# Fitting a Minibinder to the Helices of TatB

Our story began with a phenylalanine. It stood on a helix of the Sec-independent protein translocase protein TatB, from the Azotobacter group, where a greasy stretch gave way to a run of arginines. Both helices of a 73-residue minibinder leaned on it.

The target sequence: MLSKLLIGLLGPALKVLVGKVLDEFCDWLFERFREILRRRRAASLDKAEARAAQADQRARQAGTPGEAHEQEAVARVWREVAEMLRQENEALKAELEDVRRSADRQAQQALAALPLEAGQRPAGGAKAGSEP

The starting binder: SEKMAKKLAKILKHNIKKFDRLEKKFDKLEERFVKDEADVSDLKDIDSEMLNAIIDAQKDLFDFLDELKKALN

Here is the predicted structure of the unmutated complex.
Amino acid sequence: MLSKLLIGLLGPALKVLVGKVLDEFCDWLFERFREILRRRRAASLDKAEARAAQADQRARQAGTPGEAHEQEAVARVWREVAEMLRQENEALKAELEDVRRSADRQAQQALAALPLEAGQRPAGGAKAGSEP
Amino acid sequence: SEKMAKKLAKILKHNIKKFDRLEKKFDKLEERFVKDEADVSDLKDIDSEMLNAIIDAQKDLFDFLDELKKALN
């Protein structure tokens, strides 16, 4: 008796609540990944650049031409590493934006497919349709 | 329903644990990279794992929403 009424009333509310919880969880995942990239990857990039600068300094202080050449090669390697990390970081940001955009479209489609929204109630009342 | 609530909790718990593990792996790989004990390909691999974990979590959630929609119809 009450179970049929409760299912009819609680179903749409439950869908909305679950949708909100899932949206917040997805937002949390996205923000966590962005924070890790901002904090941790930036530190690795900074250290690769510092390593290149240190090698340049050692090359300037080298006692032999062979030692200078070796340190210049080390600096080039670290500069290449820094450039690869910059390119990877930008590619990840772009890919994450695309993933988020796709997820937003899918969420909009899922909400539009909800039976209650598809049968949007007119103001002023609906036709008396179904009988018990 | 109780069945759907348990399934949602399982999905959330599983994906939270998976992401926590990957975040720790990410932190360790970045530390190893600074110590010359990992290379750029290791960093690229963990980036892909974390991105795929986000995509997999979203797929799990949308699959759940589809099941919920069917259960309510």

That residue was target F33, not to be confused with the binder's own F33. Every structure and binding change here came from a computer's prediction of the interface, and none was measured. Each variant was built on the best design so far, the reference, and judged against it.

## 1. L51H

Binder L51 rested against target F33 and E95. Swapping it for histidine was predicted to impair binding severely. No reliable pose emerged, but a polar ring was probably a poor substitute for leucine beside the phenylalanine.

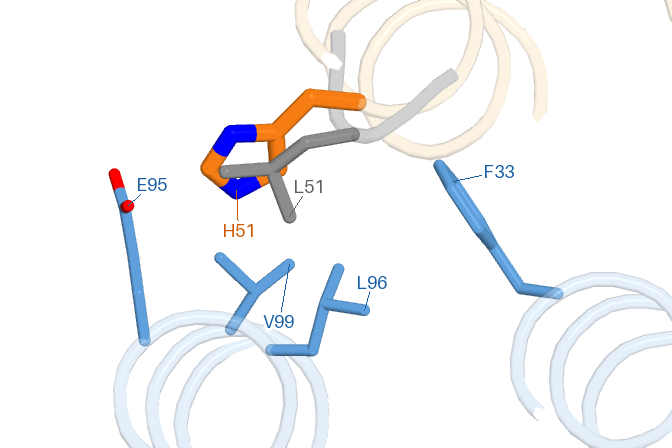
L51H, with the old side chain in gray, the new one in orange, and target F33, E95, L96 and V99 in blue. Only one of the repeated predictions is pictured each time, with dashes for its possible hydrogen bonds; the text follows the consensus of the predictions, so the two can differ.

## 2. L51K + I54K + L72R

Here L51 changed along with binder I54, which lay on target L29, F30 and F33, and binder L72, which had no lasting partner. The calculation strongly disfavored the variant and could not place it with confidence. Burying lysines in a greasy patch was the likely cost, though no swap was tested alone.

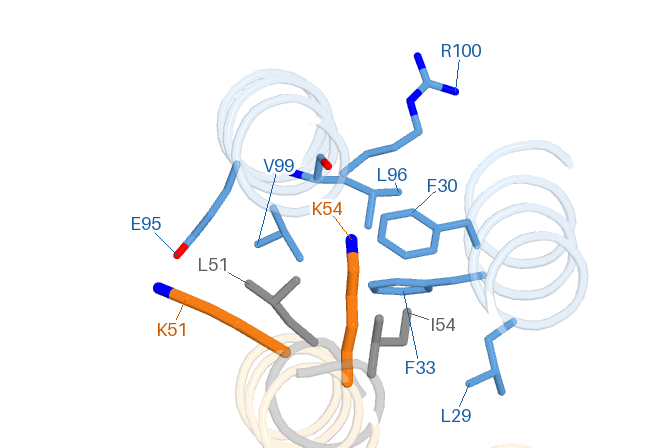
I54K and L51K, laid onto the earlier pose, near target L29, F30, F33 and E95.

## 3. M50V

Binder M50 reached target F33 and I36. With valine there, predicted binding was greatly impaired, and the pose became uncertain. Being hydrophobic was apparently not enough: short, branched valine may have lacked methionine's reach.

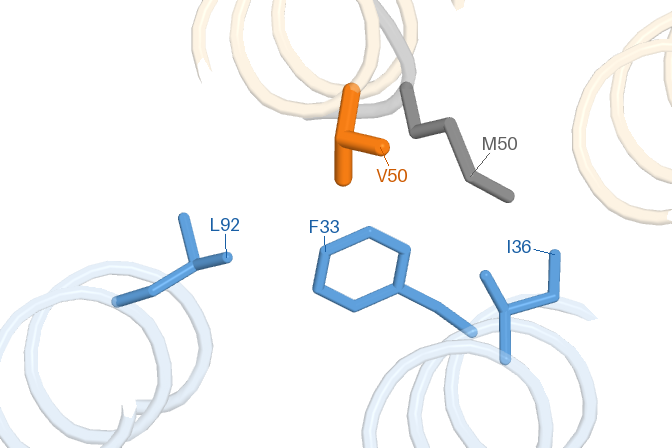
M50V beside target F33, I36 and L92.

## 4. E23N

Binder E23 formed a salt bridge with target R32 and leaned on I36. Asparagine was heavily disfavored by the calculation. It kept the I36 contact and made a hydrogen bond to target R39, but the bridge was gone. A neutral amide presumably could not replace a negative charge among these arginines.

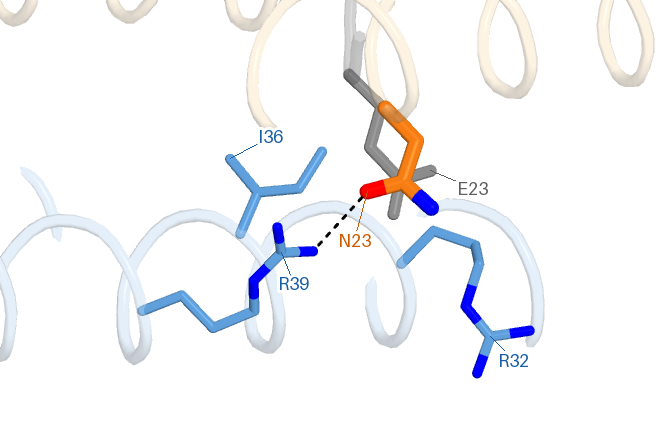
E23N with target R32, I36 and R39.

## 5. D36W + A57W

Binder D36, in the loop, paired with target R51, while binder A57 only grazed target L29. The tryptophans were predicted to impair binding sharply. The binder took a different pose, with W36 on target S44 and W57 on target I36. Lost charge, added bulk or both could have displaced it.

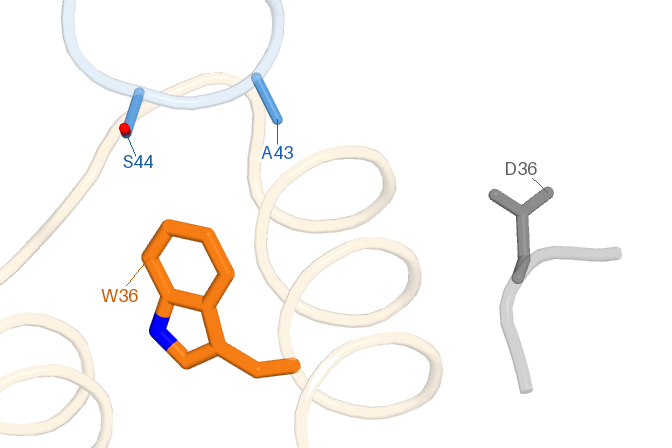
D36W near target A43 and S44, with the old binder laid onto the new pose.

## 6. F26N

Binder F26 lay against target I36 and R40. Asparagine was predicted to improve binding, and this variant became the reference. N26 merely brushed the same residues, so its contacts did not explain the gain. Perhaps a small polar group suited the charged surroundings better than a bulky ring.

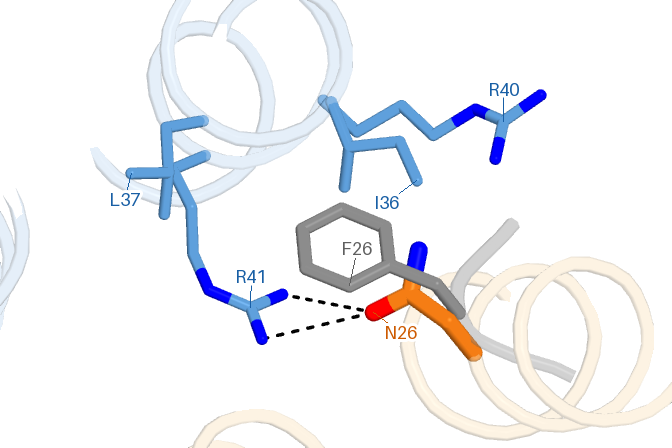
F26N with target I36, L37, R40 and R41.

## 7. A71L + L72F

In the new reference, binder L72 touched target I7, P115 and L116, while binder A71 had no regular partner. The calculation disfavored enlarging the pair. F72 met the same residues and L71 remained unengaged, leaving no clear cause in the contacts.

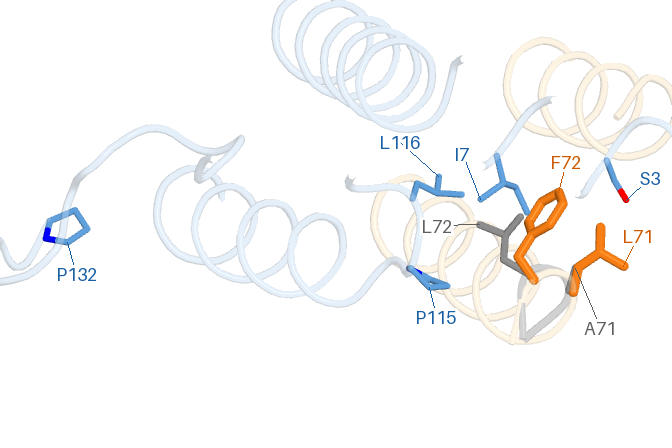
L72F and A71L, shown with target I7, P115 and L116.

## 8. K70E + L72V

This variant shortened that same leucine and reversed the charge of binder K70, which made no steady contact. It was predicted to impair binding. V72 still touched target I7, P115 and L116, and E70 found no partner. A looser fit or the altered charge might have mattered, but the contacts could not say.

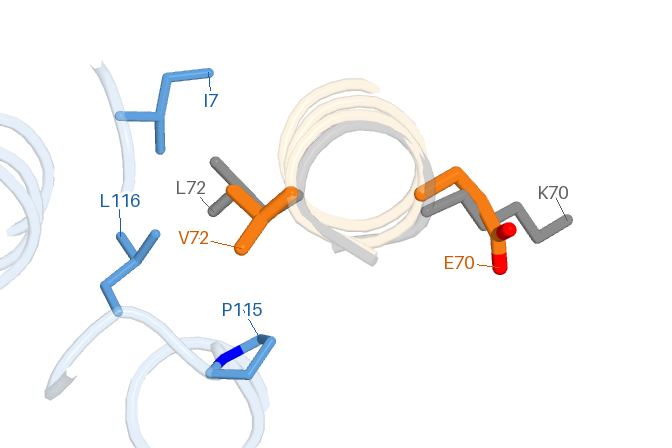
L72V and K70E, shown with target I7, P115 and L116.

## 9. F19D + E23Q + A71G

Binder F19 spread across target L29, R32, F33 and I36. Binder E23 bridged target R32 and R40 and touched I36, while binder A71 stood free. Together, the swaps were strongly disfavored by the calculation.

D19 touched target W28 and paired with R32, but gave up L29, F33 and I36. Q23 stayed against R32 and I36 without salt bridges. Losing both hydrophobic cover and the glutamate was a plausible cause, and glycine may also have loosened the helix.

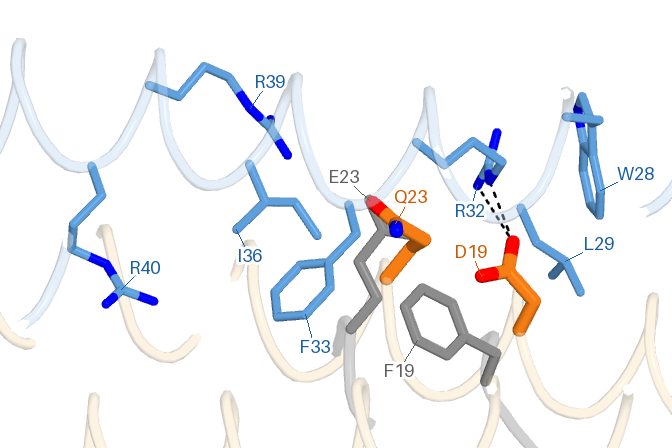
F19D and E23Q among target W28, L29, R32, F33, I36 and R40.

## 10. M50S

Binder M50, still on target F33 and I36, became serine. Binding was predicted to be badly impaired. S50 kept only the phenylalanine, with which binder F19 and L51 both lost contact. Taken with the valine result, this suggested that methionine's long nonpolar chain held the surrounding cluster together.

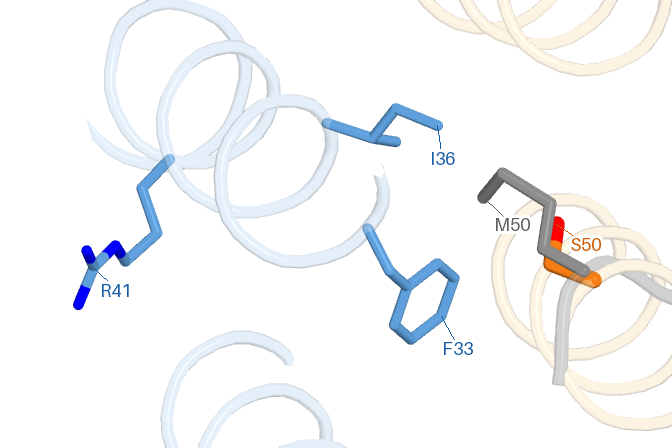
M50S beside target F33, I36 and R41.

## 11. D36I + L61Y + L72R

Binder D36 paired with target K47 and R51, binder L61 sat on target L22 and F25, and binder L72 met target I7, P115 and L116. The calculation disfavored this variant by a wide margin and gave no trustworthy pose. Any of the swaps could have contributed, since one removed a paired charge and the others put polar groups against nonpolar surfaces.

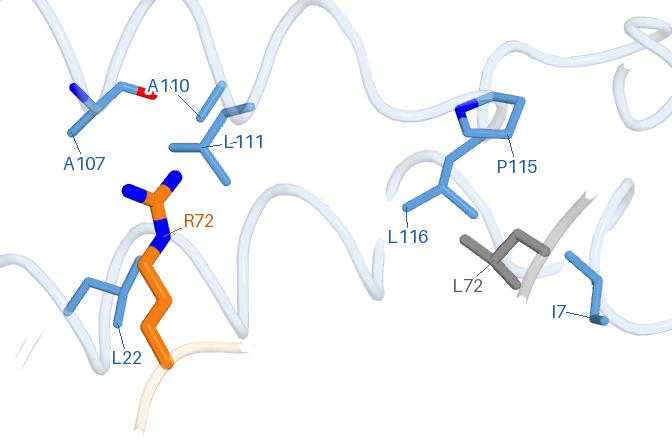
L72R, laid onto the earlier pose, with target I7, L111, P115 and L116.

## 12. N73F

The binder's terminal N73 just skimmed target P115. Phenylalanine there was predicted to impair binding. The ring found no stable partner, and binder L72 lost P115, although binder K69 picked up target L114. The extra bulk may have unsettled the helix tip.

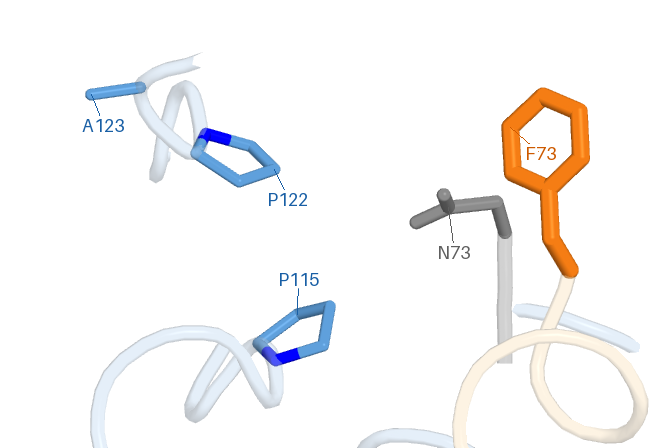
N73F with target P115, P122 and A123.

## 13. F19W + D20Q + L65V

Binder F19 covered the patch around target F33, binder D20 bridged target R32, and binder L65 touched target L22 and A110. Predicted binding was essentially unchanged, so the reference stayed.

W19 traded target I36 for W28, Q20 lost the bridge, and V65 kept only A110. Either each swap was tolerated, or gains and losses cancelled.

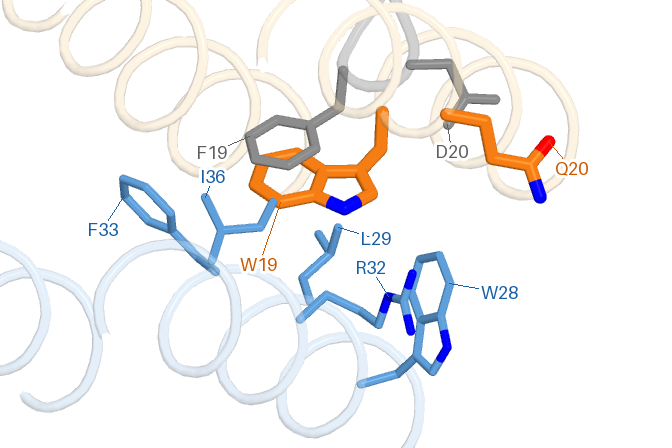
F19W and D20Q with target W28, L29, R32, F33 and I36.

## 14. E23W + D47E + N73M

Binder E23 bridged target R32 and R40. Binder D47 paired with target R41 and touched L92, close to the like charge of E88, while binder N73 brushed target P115. The swaps were predicted to impair binding greatly.

W23 lay across target R32, E35, I36 and R39, E47 kept only L92, and M73 still grazed P115. Broader packing apparently failed to repay the lost salt bridges, even with a new one between binder K44 and target E88.

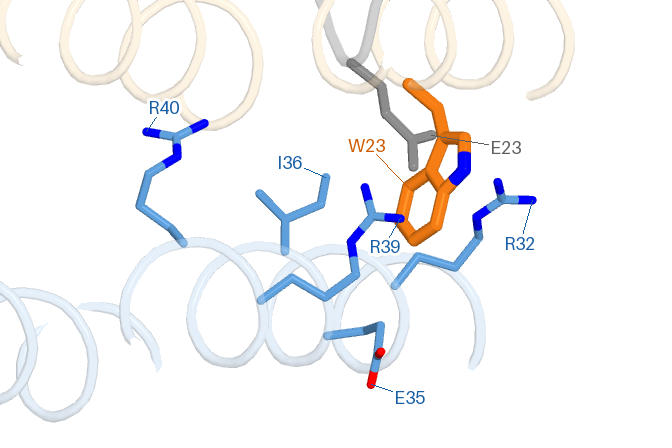
E23W with target R32, E35, I36, R39 and R40.

## 15. L12I + V34I + L51M

Binder L12 rested on target F25, binder V34 skimmed target K47 and R51, and binder L51 met target F33 and E95. The calculation favored this variant, and all three swaps joined F26N in the reference.

I12 kept F25, which binder A57 now reached too, and I34 made only glancing contact. M51 held leucine's partners and added target L96. Its flexible nonpolar chain may have filled that space better, though the credit could not be assigned to one swap.

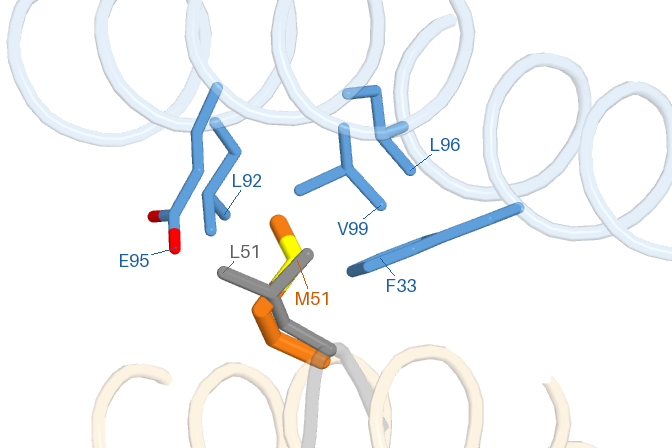
L51M with target F33, L92, E95, L96 and V99.

## 16. F19W + F33T + Q58Y

Binder F19 now touched target L29, R32 and F33. The binder's own F33 lay on target S44, K47 and L85, and its Q58 met target A103. This combination was disfavored by the calculation.

W19 added target W28, and Y58 added target C26 and F30, but T33 retained only a backbone hydrogen bond to K47. Since W19 had appeared in a neutral variant, the lost ring at binder position 33 was a reasonable suspect, though unproven.

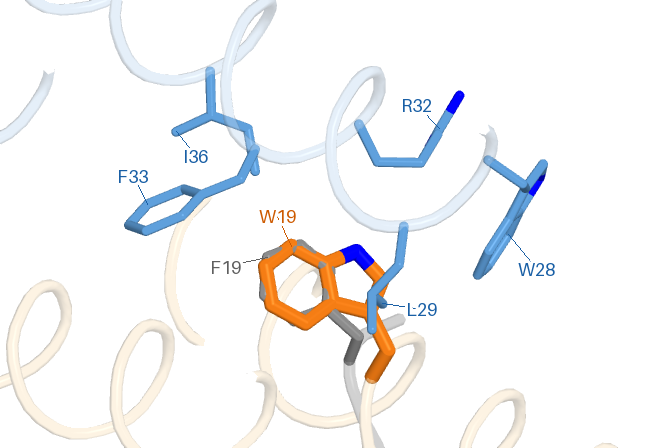
F19W with target W28, L29, R32, F33 and I36.

## 17. I34L + D36G + D47I

Binder I34 lightly touched target A43, K47 and R51, and binder D36 bridged the latter two. Binder D47, still beside target E88 and L92, now paired with R40. The variant was predicted to impair binding.

L34 settled on K47 and I47 on target L37, R40 and L92, while G36 lost its partners. Giving up the salt bridges probably cost more than the new packing returned.

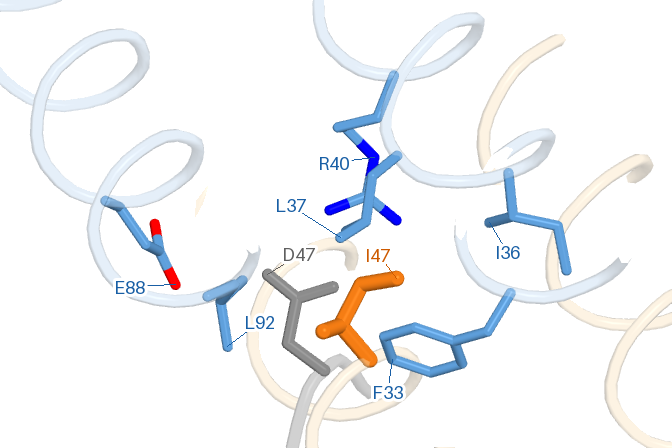
D47I with target L37, R40, E88 and L92.

## 18. I54V + N73S

Binder I54 sat on target L29, F30 and F33, and binder N73 grazed target P115. These smaller side chains were predicted to improve binding, and both were kept. Each retained its predecessor's contacts, while binder I55 gained target V99. Valine may have let the helix settle closer, although serine's share was unknown.

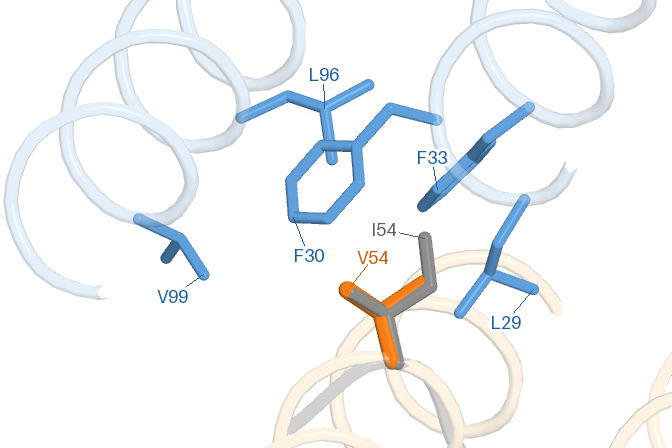
I54V with target L29, F30, F33, L96 and V99.

## What the target wanted

The best design carried L12I + F26N + V34I + L51M + I54V + N73S, and the calculation favored it strongly over the start.

Its sequence: SEKMAKKLAKIIKHNIKKFDRLEKKNDKLEERFIKDEADVSDLKDIDSEMMNAVIDAQKDLFDFLDELKKALS

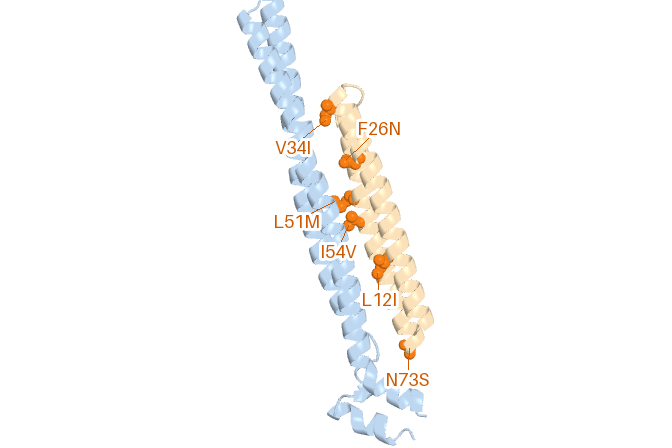
The whole final complex, with the target in pale blue, the binder in pale orange and side chains that differ from the start as orange spheres.

The predictions favored a fitted hydrophobic core around target L29, F30 and F33. On the binder, that meant an aromatic ring at 19, methionine at 50, leucine or methionine at 51, and valine or isoleucine at 54. Binder I12, I16, L61 and L65 extended this surface over target L22 and F25, while binder F33 and L72 packed at opposite ends of the interface.

Beside the core, the predictions favored acids facing the target's basic residues: binder E23 against R32, D36 against K47 and R51, and D47 against R40. Of these, only E23 was tested alone. Binder position 26 did better with asparagine than with phenylalanine, as did the tip at 73, which ended as serine.

The changes to avoid, by these calculations, were shortening binder M50, putting polar or charged groups into the core, and trading those acids' salt bridges for greasy contact.